# Fitting an antibody to a bacterial acylphosphatase

How can one binder satisfy exposed aromatic rings, backbone groups and charges of both signs? This site on a bacterial acylphosphatase presents them all, and any polar group that gives up water on binding needs a new partner.

Target sequence: MKKHFKIKITGRVQGVWYRGSMQKKARQLGLSGFVRNETDGSVYAEAEGEEGKIKELVEWCRHGPELAKVEKVEVQEGAICEYMSFDILR

Starting antibody Fv: VH: QVQLQESGAELMKPGASVKLSCKTSGYILKDYPMEWLKQRPGHGLEWVGEIFLKFGIIKYNEKFKGRATFTADTSSNMAYMQLSSLTTEDSAIYYCARTENGIFQMIDYWGQGTSVTVSS VL: DIVMTQSPSSLSVSAGEKVTLSCKSSQSVSDPPEELNYLAWYQQKPGQAPKLLIYGADIRESGVPDRFTGSGSGTDFTLTISSVQAEDLAVYYCQNDFSGPLTFGAGTKLELK

Co-folded model of the target and the binder:
């Protein structure tokens, strides 16, 4: 069943290739959505697709790429938006 | 041949509202973010905000939040910025501009600018 | 917000001279470090809209002459014009595209003697 989740990642997560790594992981999982840097230093993402695959992505987010130091991952369900791809945004 | 063509100069009184238009061609409007920028002499370039229809994103610079409203009509390739409660500080050239949707998200195309003059 | 500081605010040079413009950001705009730099340069000629010159700190936009060279990483960036020509009279702005909101430097005005 298709689901939509909003994901906020807090920690040392900008400047460590978090967005690029997350795009790669999300695409491997067949998910659509986007990932961006937030002005408060966090990374924000939305992911759409099969719920089990979104849960896999969220588990990946708790560790992130090698240089990241993830302190918190907050997840909230949202409405389906029918995103067609997984994009890096600003 | 991406083009952004903005509406003509506006002469306004304080307290009024203005609606600026930006006609796009040569690309699919919803697939790229559109920025709105303000330029006053001696103040450089100031970001008013962004609309990105593909993701339903509308962001406003806090200085303009509550006064600026972005809309778009993809069937006519038109984007709009409405700015309300005008003061003389709103006298400026306003640009619509396209941001590339890739690894780098720089502004790659600019409209020609619309002059807004607010005077009593 | 990321503050972009440009220097000098203006300079006046003769045609054919080399000029170097500085842009410094209040925090690193690199991601990954020393690899991708989210920094753009724009040229604004009198009476015209800005035009993209350089993105990614050092990548020339299509149609930009090779006398324009961008360099730097992290927080320190430069735009170099190797041999200034008359049509280079403009204000030059740097801008971060690392995160929102978009922020611009105050500009460097290039004048010809």
């Amino acid at each position: 069943m298709k689901k939509h989740f909003k994901i906020k990642i807090t920690g040392r997560v900008q400047g460590v290739w978090y967005r690029g790594s997350m795009q790669k992981k999300a695409r491997q999982l067949g998910l659509s959505g986007f990932v961006r840097n937030e002005t408060d230093g966090s990374v924000y993402a939305e992911a759409e697709g099969e719920e089990g695959k979104i849960k896999e992505l969220v588990e990946w987010c708790r560790h992130g790429p090698e240089l990241a130091k993830v302190e918190k991952v907050e997840v909230q369900e949202g409405a389906i938006c029918e995103y067609m791809s997984f994009d890096i945004l600003r | 041949q991406v083009q952004l063509q903005e509406s003509g100069a506006e002469l306004m009184k304080p307290g009024a509202s203005v609606k600026l238009s930006c006609k796009t061609s040569g690309y699919i409007l919803k697939d790229y973010p559109m920025e709105w920028l303000k330029q006053r002499p001696g103040h450089g370039l100031e970001w008013v905000g962004e609309i990105f229809l593909k993701f339903g994103i509308i962001k406003y610079n806090e200085k303009f939040k509550g006064r600026a409203t972005f809309t778009a009509d993809t069937s006519s390739n038109m984007a709009y910025m409405q700015l309300s409660s005008l003061t003389t500080e709103d006298s400026a050239i306003y640009y619509c501009a396209r941001t590339e949707n890739g690894i780098f998200q720089m502004i790659d195309y600019w409209g020609q600018g619309t002059s807004v003059t607010v005077s009593s | 917000d990321i503050v972009m500081t440009q220097s000098p605010s203006s300079l006046s040079v003769s045609a054919g001279e080399k000029v170097t413009l500085s842009c410094k950001s209040s925090q690193s705009v690199s991601d990954p470090p020393e690899e991708l730099n989210y920094l753009a340069w724009y040229q604004q000629k009198p009476g015209q809209a800005p035009k993209l010159l350089i993105y990614g700190a050092d990548i020339r936009e299509s149609g930009v002459p090779d006398r324009f060279t961008g360099s730097g990483s992290g927080t320190d960036f430069t735009l170099t014009i190797s041999s200034v020509q008359a049509e280079d009279l403009a204000v030059y702005y740097c801008q971060n595209d690392f995160s929102g909101p978009l922020t611009f430097g105050a500009g460097t005005k290039l004048e010809l003697k």

The structures here come from modelling, and every binding effect is a prediction drawn from them, with nothing measured. Numbering runs sequentially along each chain. CDRs H1 to H3 are the heavy-chain binding loops, and L1 to L3 the light-chain ones. Each design is built on and compared with the best so far, called the working design.

## Design 1: heavy-chain F55Y, light-chain P32L and L36I

Problem: What does an H2 hydroxyl do alongside two aliphatic replacements in L1?

Solution: Predicted affinity rises sharply, and this becomes the working design. Heavy-chain Tyr55 keeps phenylalanine's contacts with target Phe34, Tyr83, Asp87 and Leu89, while adding a hydrogen bond to Asp87. Light-chain Leu32 trades contact with target Trp17 for a backbone hydrogen bond to Gly15, and Ile36 stays against Trp17. The new bonds plausibly help, though no mutation is tested alone.

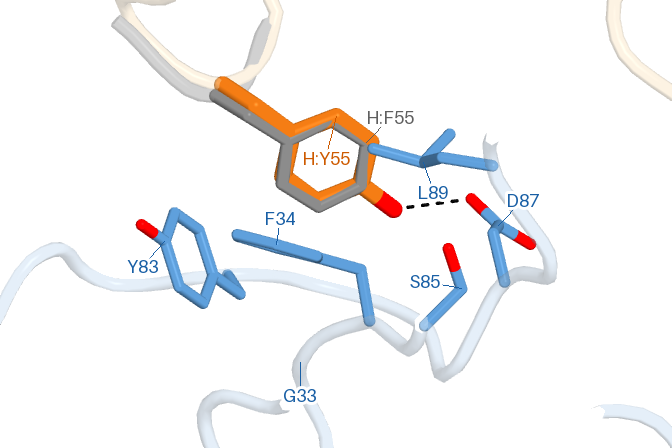
Heavy-chain F55Y with target Phe34, Tyr83 and Asp87 (old side chain gray, new orange, target blue). Dashes in these pictures mark polar contacts in a single prediction; the text counts only contacts that most of the models share.

## Design 2: heavy-chain D31S, light-chain F98Y and G100L

Problem: How do a smaller H1 residue and two larger L3 residues fare?

Solution: The design is predicted to bind much worse and is dropped. Light-chain Tyr98 hydrogen-bonds to the backbone of target Gly15, but loses phenylalanine's packing against Gln14 and Gly15 and its backbone bond to Asn37. Light-chain Leu100 meets target Arg90 without glycine's backbone bond. Heavy-chain position 31 has no steady contact either way.

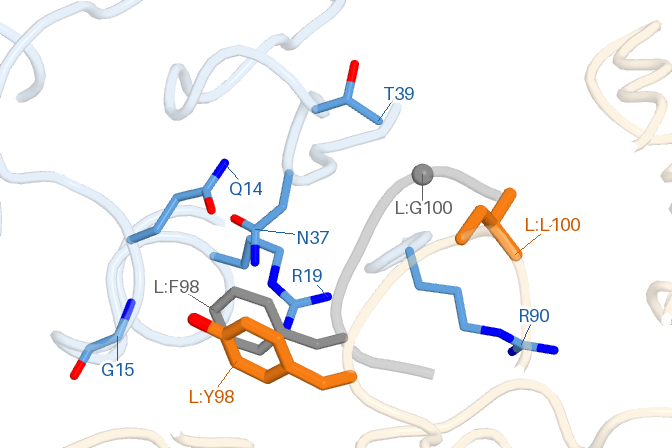
Light-chain F98Y and G100L with target Gln14, Gly15, Asn37 and Arg90.

## Design 3: heavy-chain K54L and N101R

Problem: What happens when a positive charge moves from H2 to H3?

Solution: Predicted affinity rises, and both mutations stay. Heavy-chain Leu54 gives up lysine's salt bridge to target Asp87. Heavy-chain Arg101, replacing an asparagine with no steady contact, takes over that bridge and hydrogen-bonds to target Ser85. The acid may be better served from H3.

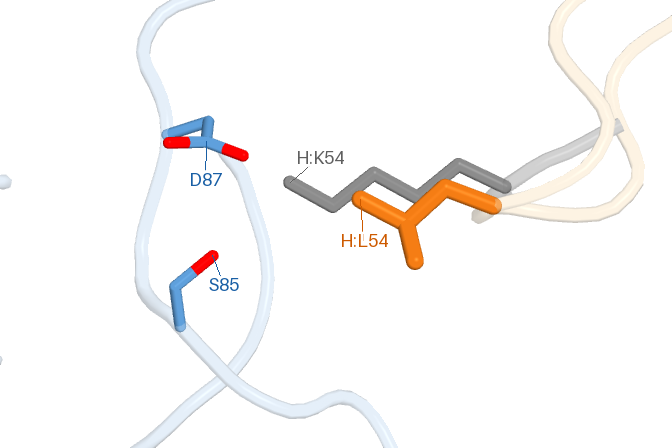
Heavy-chain K54L with target Ser85 and Asp87.

## Design 4: heavy-chain F52I, light-chain S30R and L102Y

Problem: Can H2 give up a ring while L3 gains one and L1 gains a charge?

Solution: This is expected to be a weaker binder and is set aside. Heavy-chain Ile52 scarcely reaches target Leu89, which phenylalanine covered. Light-chain Tyr102 hydrogen-bonds to the backbone of target Arg90, but heavy-chain Glu50 loses its salt bridge there. Light-chain Arg30, like serine, only grazes target Gly15.

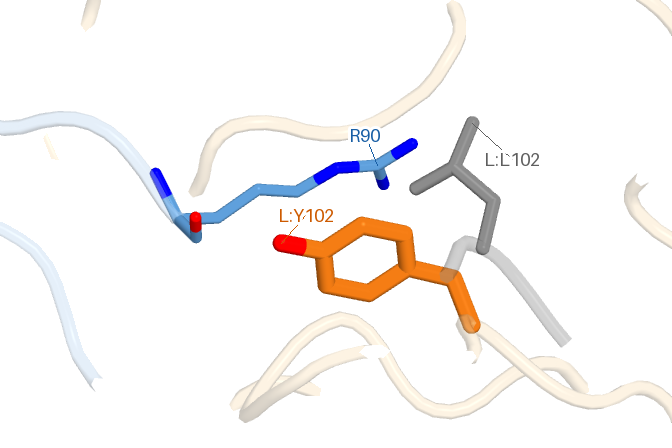
Light-chain L102Y with target Arg90.

## Design 5: heavy-chain L54R and I103V, light-chain D31E

Problem: What follows from arginine in H2, a shorter H3 side chain and a longer L1 acid?

Solution: Predicted affinity falls steeply, so the working design stands. Light-chain Glu31 retains aspartate's bonds to the target backbone from Gly15 to Trp17 and its salt bridge to Arg19. Heavy-chain Val103 still meets target Trp17, and heavy-chain Arg54 lies against target Met84. These contacts do not explain the loss.

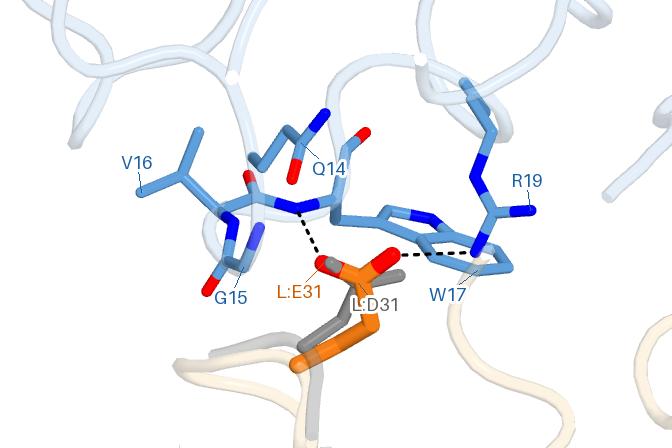
Light-chain D31E with target Gly15, Val16, Trp17 and Arg19.

## Design 6: heavy-chain Y55H, light-chain F98Y and S99L

Problem: How does histidine in H2 combine with a bulkier L3?

Solution: A much weaker binder is predicted, and nothing is kept. Heavy-chain His55 still bonds to target Asp87 but lacks tyrosine's hydrogen bonds to Ser85 and the Gly33 backbone, perhaps for want of reach. Light-chain Tyr98 again loses phenylalanine's contacts, while Leu99 touches target Asn37 as serine did.

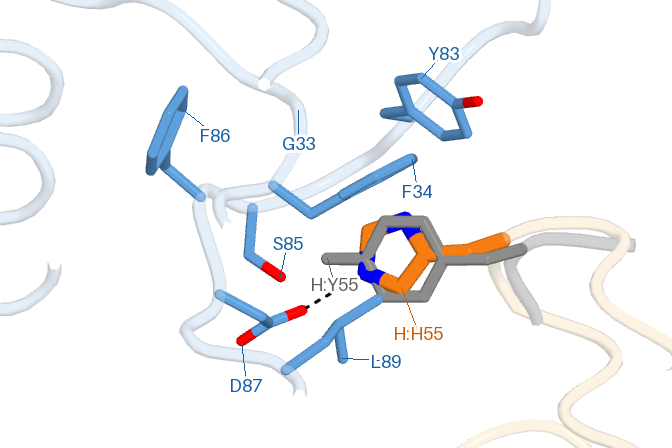
Heavy-chain Y55H with target Gly33, Phe34, Ser85 and Asp87.

## Design 7: heavy-chain Q105W, light-chain S30L and Y38V

Problem: Can H3 take tryptophan while L1 takes two aliphatic residues?

Solution: The design is predicted to bind far worse and is discarded. Modelling finds no reliable placement, so its contacts are unknown. Heavy-chain Gln105 had hydrogen-bonded to the backbone of target Ile88 and Arg90, which a bulky indole may struggle to reproduce. Light-chain Ser30 and Tyr38 had only marginal contacts.

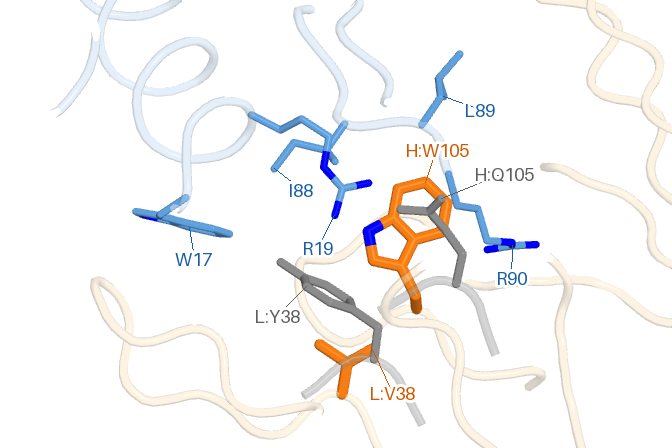
Heavy-chain Q105W and light-chain Y38V with target Trp17, Arg19, Ile88 and Arg90.

## Design 8: light-chain D97E and F98Y

Problem: What do two conservative L3 mutations do?

Solution: Predicted affinity falls, and neither is retained. Light-chain Glu97, like aspartate, only brushes target Arg90. Light-chain Tyr98 bonds with target Gly15 and Arg19 but loses the Gln14 and Gly15 packing and the Asn37 bond. Its hydroxyl may shift the ring from a favorable seat.

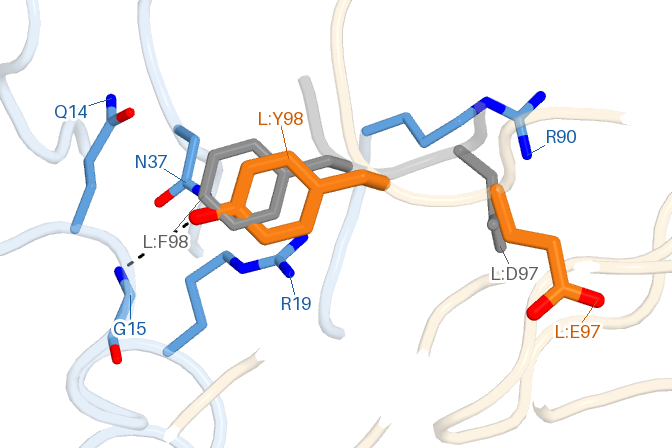
Light-chain F98Y and D97E with target Gln14, Gly15, Asn37 and Arg90.

## Design 9: heavy-chain I57F, light-chain L32I and G100P

Problem: How does an H2 ring fare with isoleucine in L1 and proline in L3?

Solution: This is expected to be a far weaker binder and goes no further. Heavy-chain Phe57 gains contact with target Phe34 and Leu89, and light-chain Pro100 with target Arg90. However, light-chain Ile32 swaps the backbone bond to target Gly15 for Trp17 contact, and light-chain Phe98 loses target Gln14 and Asn37. The more constrained residues may reshape both loops.

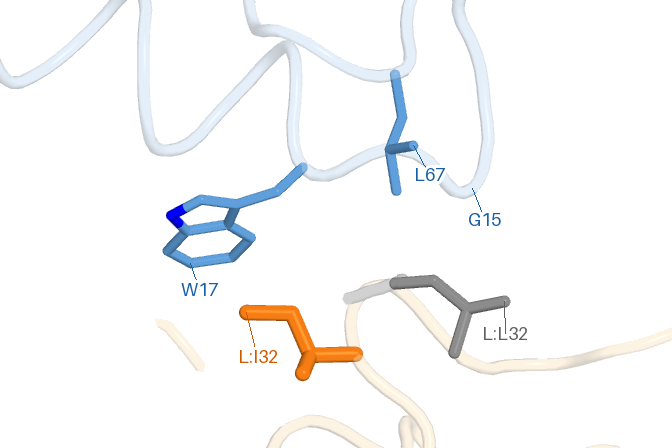
Light-chain L32I with target Gly15, Trp17 and Leu67.

## Design 10: light-chain E35N, F98Y and S99L

Problem: What if L1 loses a charge while L3 grows?

Solution: The design is predicted to bind worse and is not adopted. Light-chain position 35 makes no steady contact before or after, and Leu99 preserves contact with target Asn37. Light-chain Tyr98 once more exchanges phenylalanine's contacts for a bond to target Gly15, making it a recurring suspect.

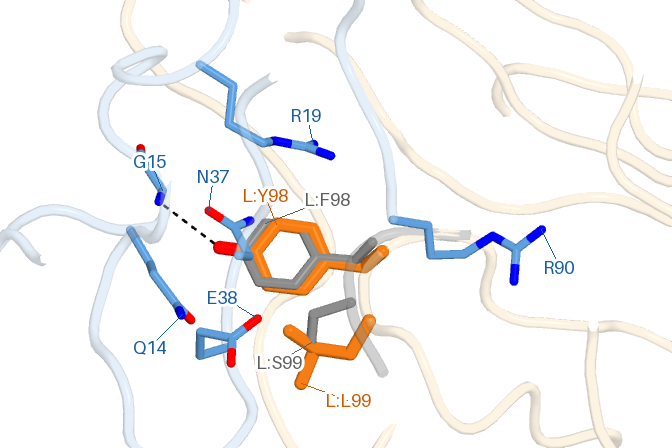
Light-chain F98Y and S99L with target Gln14, Gly15 and Asn37.

## Design 11: light-chain Y38H, F98L and P101V

Problem: Can smaller residues replace L1 and L3 aromatics while valine replaces an L3 proline?

Solution: Predicted affinity drops, leaving the working design in place. Light-chain Leu98 keeps the backbone bond to target Asn37 but loses Gln14 and Gly15, suggesting that a flat ring fits better. Light-chain His38 stays at the fringe of target Trp17 and Arg19, as Val101 does at target Thr39.

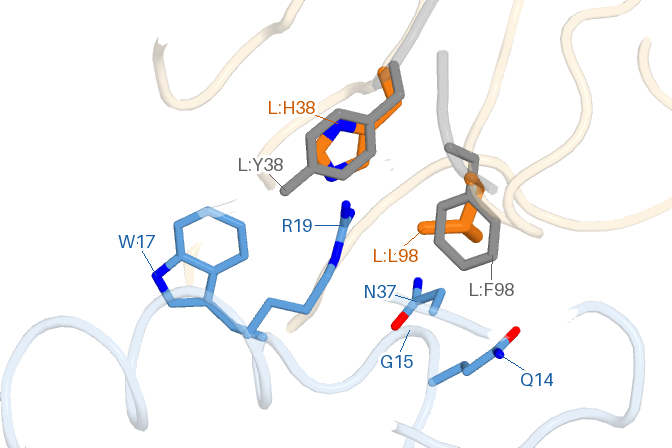
Light-chain F98L and Y38H with target Gln14, Gly15, Trp17 and Asn37.

## Design 12: heavy-chain E50L, light-chain L32F

Problem: What comes of removing an H2 acid and adding an L1 ring?

Solution: Predicted affinity is essentially unchanged, so the working design remains. Heavy-chain Leu50 forfeits the salt bridge to target Arg90, while light-chain Phe32 keeps the backbone bond to target Gly15. The bridge may be dispensable, or offset by a new contact between light-chain Glu34 and target Trp17.

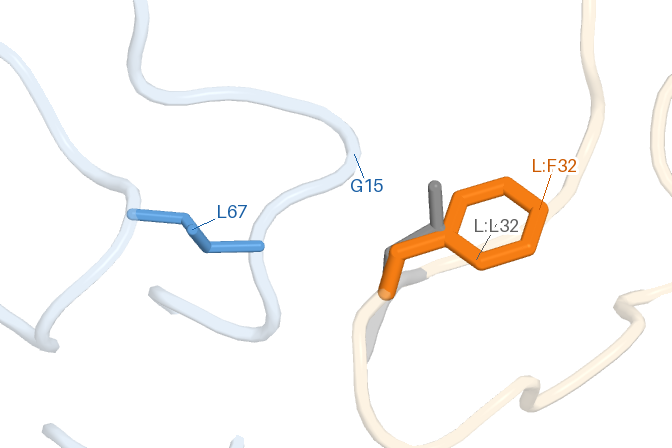
Light-chain L32F with target Gly15 and Leu67.

## Design 13: light-chain E34Y, S99L and L102V

Problem: How does tyrosine in L1 combine with aliphatic replacements in L3?

Solution: The design is predicted to bind better, and all three mutations carry forward. Light-chain Tyr34 rests against target Trp17, where glutamate had no steady contact. Light-chain Leu99 reaches target Thr39 as well as Asn37, and Val102 stays against target Arg90, which gains hydrogen bonds from heavy-chain Thr99 and Gln105. Aromatic packing and better access to Arg90 may both contribute.

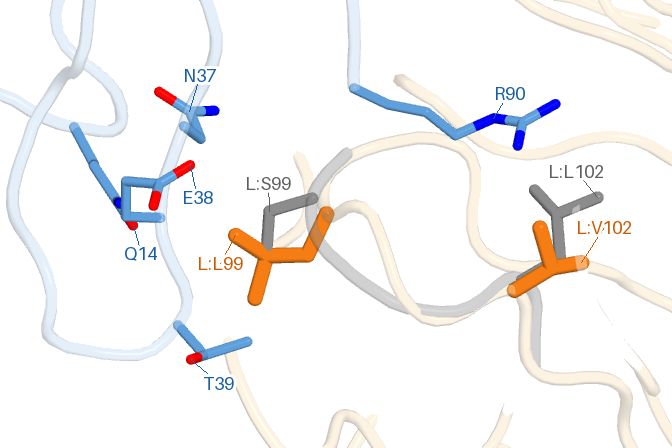
Light-chain S99L and L102V with target Asn37, Thr39 and Arg90.

## Design 14: heavy-chain L54Y, light-chain Y38W

Problem: What do larger rings do in H2 and L1?

Solution: A weaker binder is expected, and both are rejected. Heavy-chain Tyr54 bonds to the backbone of target Met84, and light-chain Trp38 presses against target Trp17 and Arg19. Heavy-chain Ile103 loses its own Trp17 contact, so the added bulk may displace useful packing.

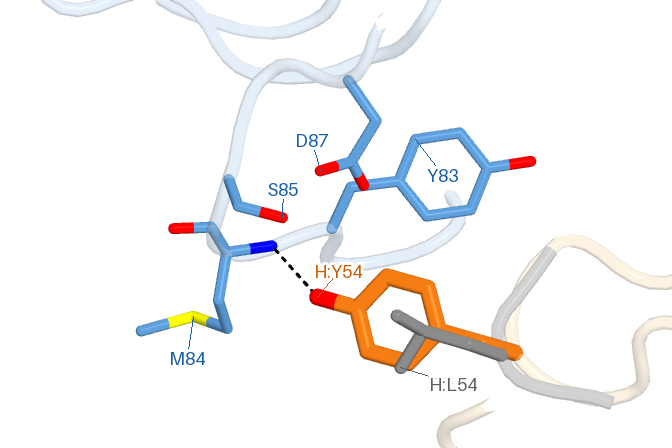
Heavy-chain L54Y with target Tyr83, Met84 and Asp87.

## Design 15: heavy-chain Y55V, light-chain Y34M

Problem: Can nonaromatic residues stand in for tyrosines in H2 and L1?

Solution: Predicted affinity falls, and the tyrosines stay. Heavy-chain Val55 retains only contact with target Tyr83 and has no hydroxyl to donate. Light-chain Met34 loses target Trp17. Either loss could account for the decline.

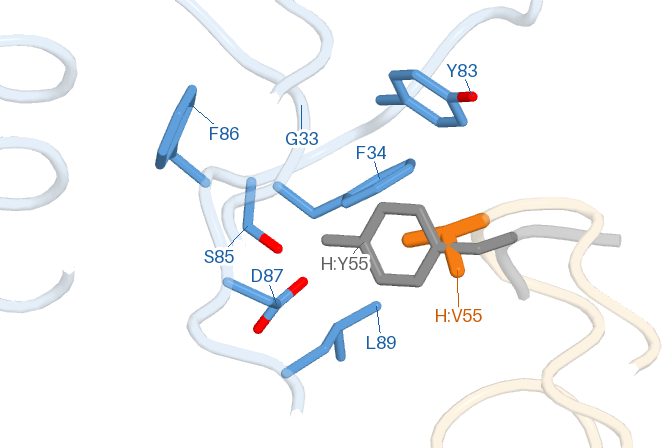
Heavy-chain Y55V with target Phe34, Tyr83, Ser85 and Asp87.

## Design 16: heavy-chain Y55D and T99D, light-chain D97N

Problem: What if H2 and H3 gain acids while L3 loses one?

Solution: The design is predicted to bind much worse and is abandoned. Its modelled placement is uncertain, so any explanation is tentative. Heavy-chain Asp55 would bring negative charge near target Asp87. The other mutations alter partners of target Arg90: heavy-chain Thr99 supplied a hydrogen bond, and light-chain Asp97 a salt bridge.

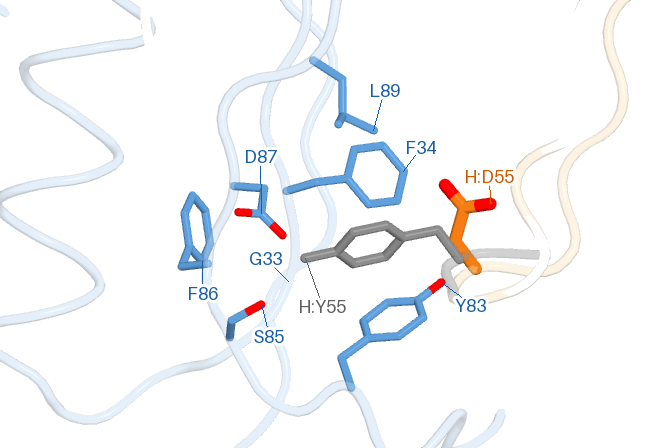
Heavy-chain Y55D, overlaid on the working design's pose, with target Phe34, Tyr83 and Asp87.

## Design 17: heavy-chain Y55Q and Q105F

Problem: Can H2 trade a ring for an amide while H3 does the reverse?

Solution: Predicted affinity falls sharply, and neither mutation is kept. Heavy-chain Gln55 hydrogen-bonds to target Asp87 and nearby backbone but loses packing against Gly33, Phe34 and Asp87. Heavy-chain Phe105 covers target Ile88, Leu89 and Arg90 without glutamine's hydrogen bonds. Each position seems to need both packing and polar bonding.

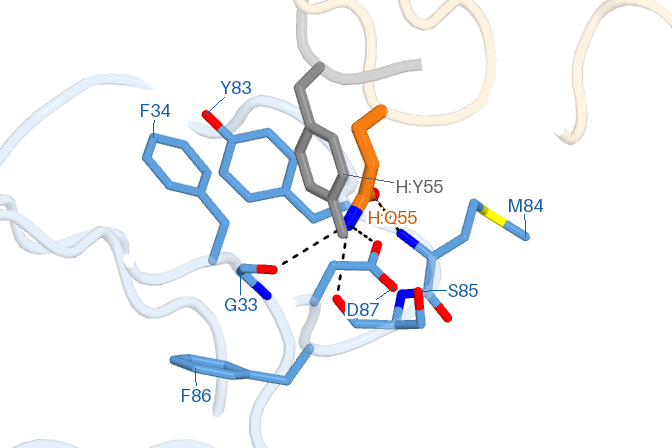
Heavy-chain Y55Q with target Gly33, Phe34, Ser85 and Asp87.

## Design 18: heavy-chain G102M, light-chain G100E

Problem: What happens when glycines in H3 and L3 acquire side chains?

Solution: The design is predicted to bind worse, so both glycines remain. Heavy-chain Met102 still only skims target Ile88. Light-chain Glu100 gains contact with target Arg90 but forms no salt bridge. The contacts leave the decline unexplained, although these loops may need glycine's backbone freedom.

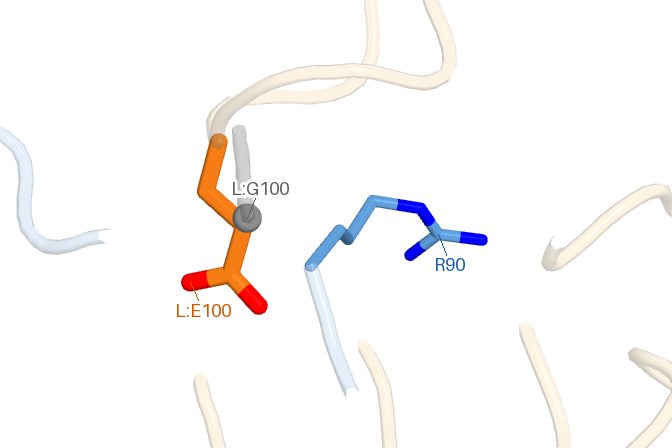
Light-chain G100E with target Arg90.

## The resulting antibody

Design 13 is the best overall, with a confidently modelled interface and much higher predicted affinity than the start. It carries heavy-chain K54L, F55Y and N101R, and light-chain P32L, E34Y, L36I, S99L and L102V.

Final sequence: VH: QVQLQESGAELMKPGASVKLSCKTSGYILKDYPMEWLKQRPGHGLEWVGEIFLLYGIIKYNEKFKGRATFTADTSSNMAYMQLSSLTTEDSAIYYCARTERGIFQMIDYWGQGTSVTVSS VL: DIVMTQSPSSLSVSAGEKVTLSCKSSQSVSDLPYEINYLAWYQQKPGQAPKLLIYGADIRESGVPDRFTGSGSGTDFTLTISSVQAEDLAVYYCQNDFLGPVTFGAGTKLELK

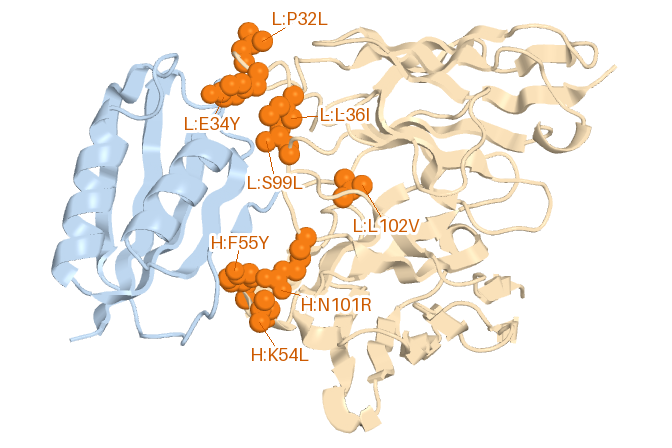
The final complex, with the target pale blue, the antibody pale orange and mutated side chains as orange spheres.

## What this target wants

Because mutations came in groups, these preferences are inferences. Around target Phe34, Ser85 and Asp87, the predictions favor heavy-chain Tyr55 for its ring and hydroxyl, with Arg101 supplying positive charge. Target Ile88 to Arg90 suits the ring of heavy-chain Phe52 and the amide of Gln105. Heavy-chain Glu35 and light-chain Asp97 pair with target Arg90, while heavy-chain Glu50 appears more negotiable.

Along target Gln14 to Arg19, the predictions favor light-chain Asp31 for backbone bonds and a salt bridge, a backbone bond from position 32, and Phe98 for flat packing. Light-chain Tyr34 and Ile36 and heavy-chain Ile103 give target Trp17 nonpolar cover, and light-chain Leu99 reaches target Asn37 and Thr39.

The predictions argue against replacing heavy-chain Tyr55, putting aromatics at heavy-chain 105, adding a hydroxyl to light-chain Phe98, or replacing light-chain Gly100. They favor new contacts that leave existing packing and backbone bonds intact.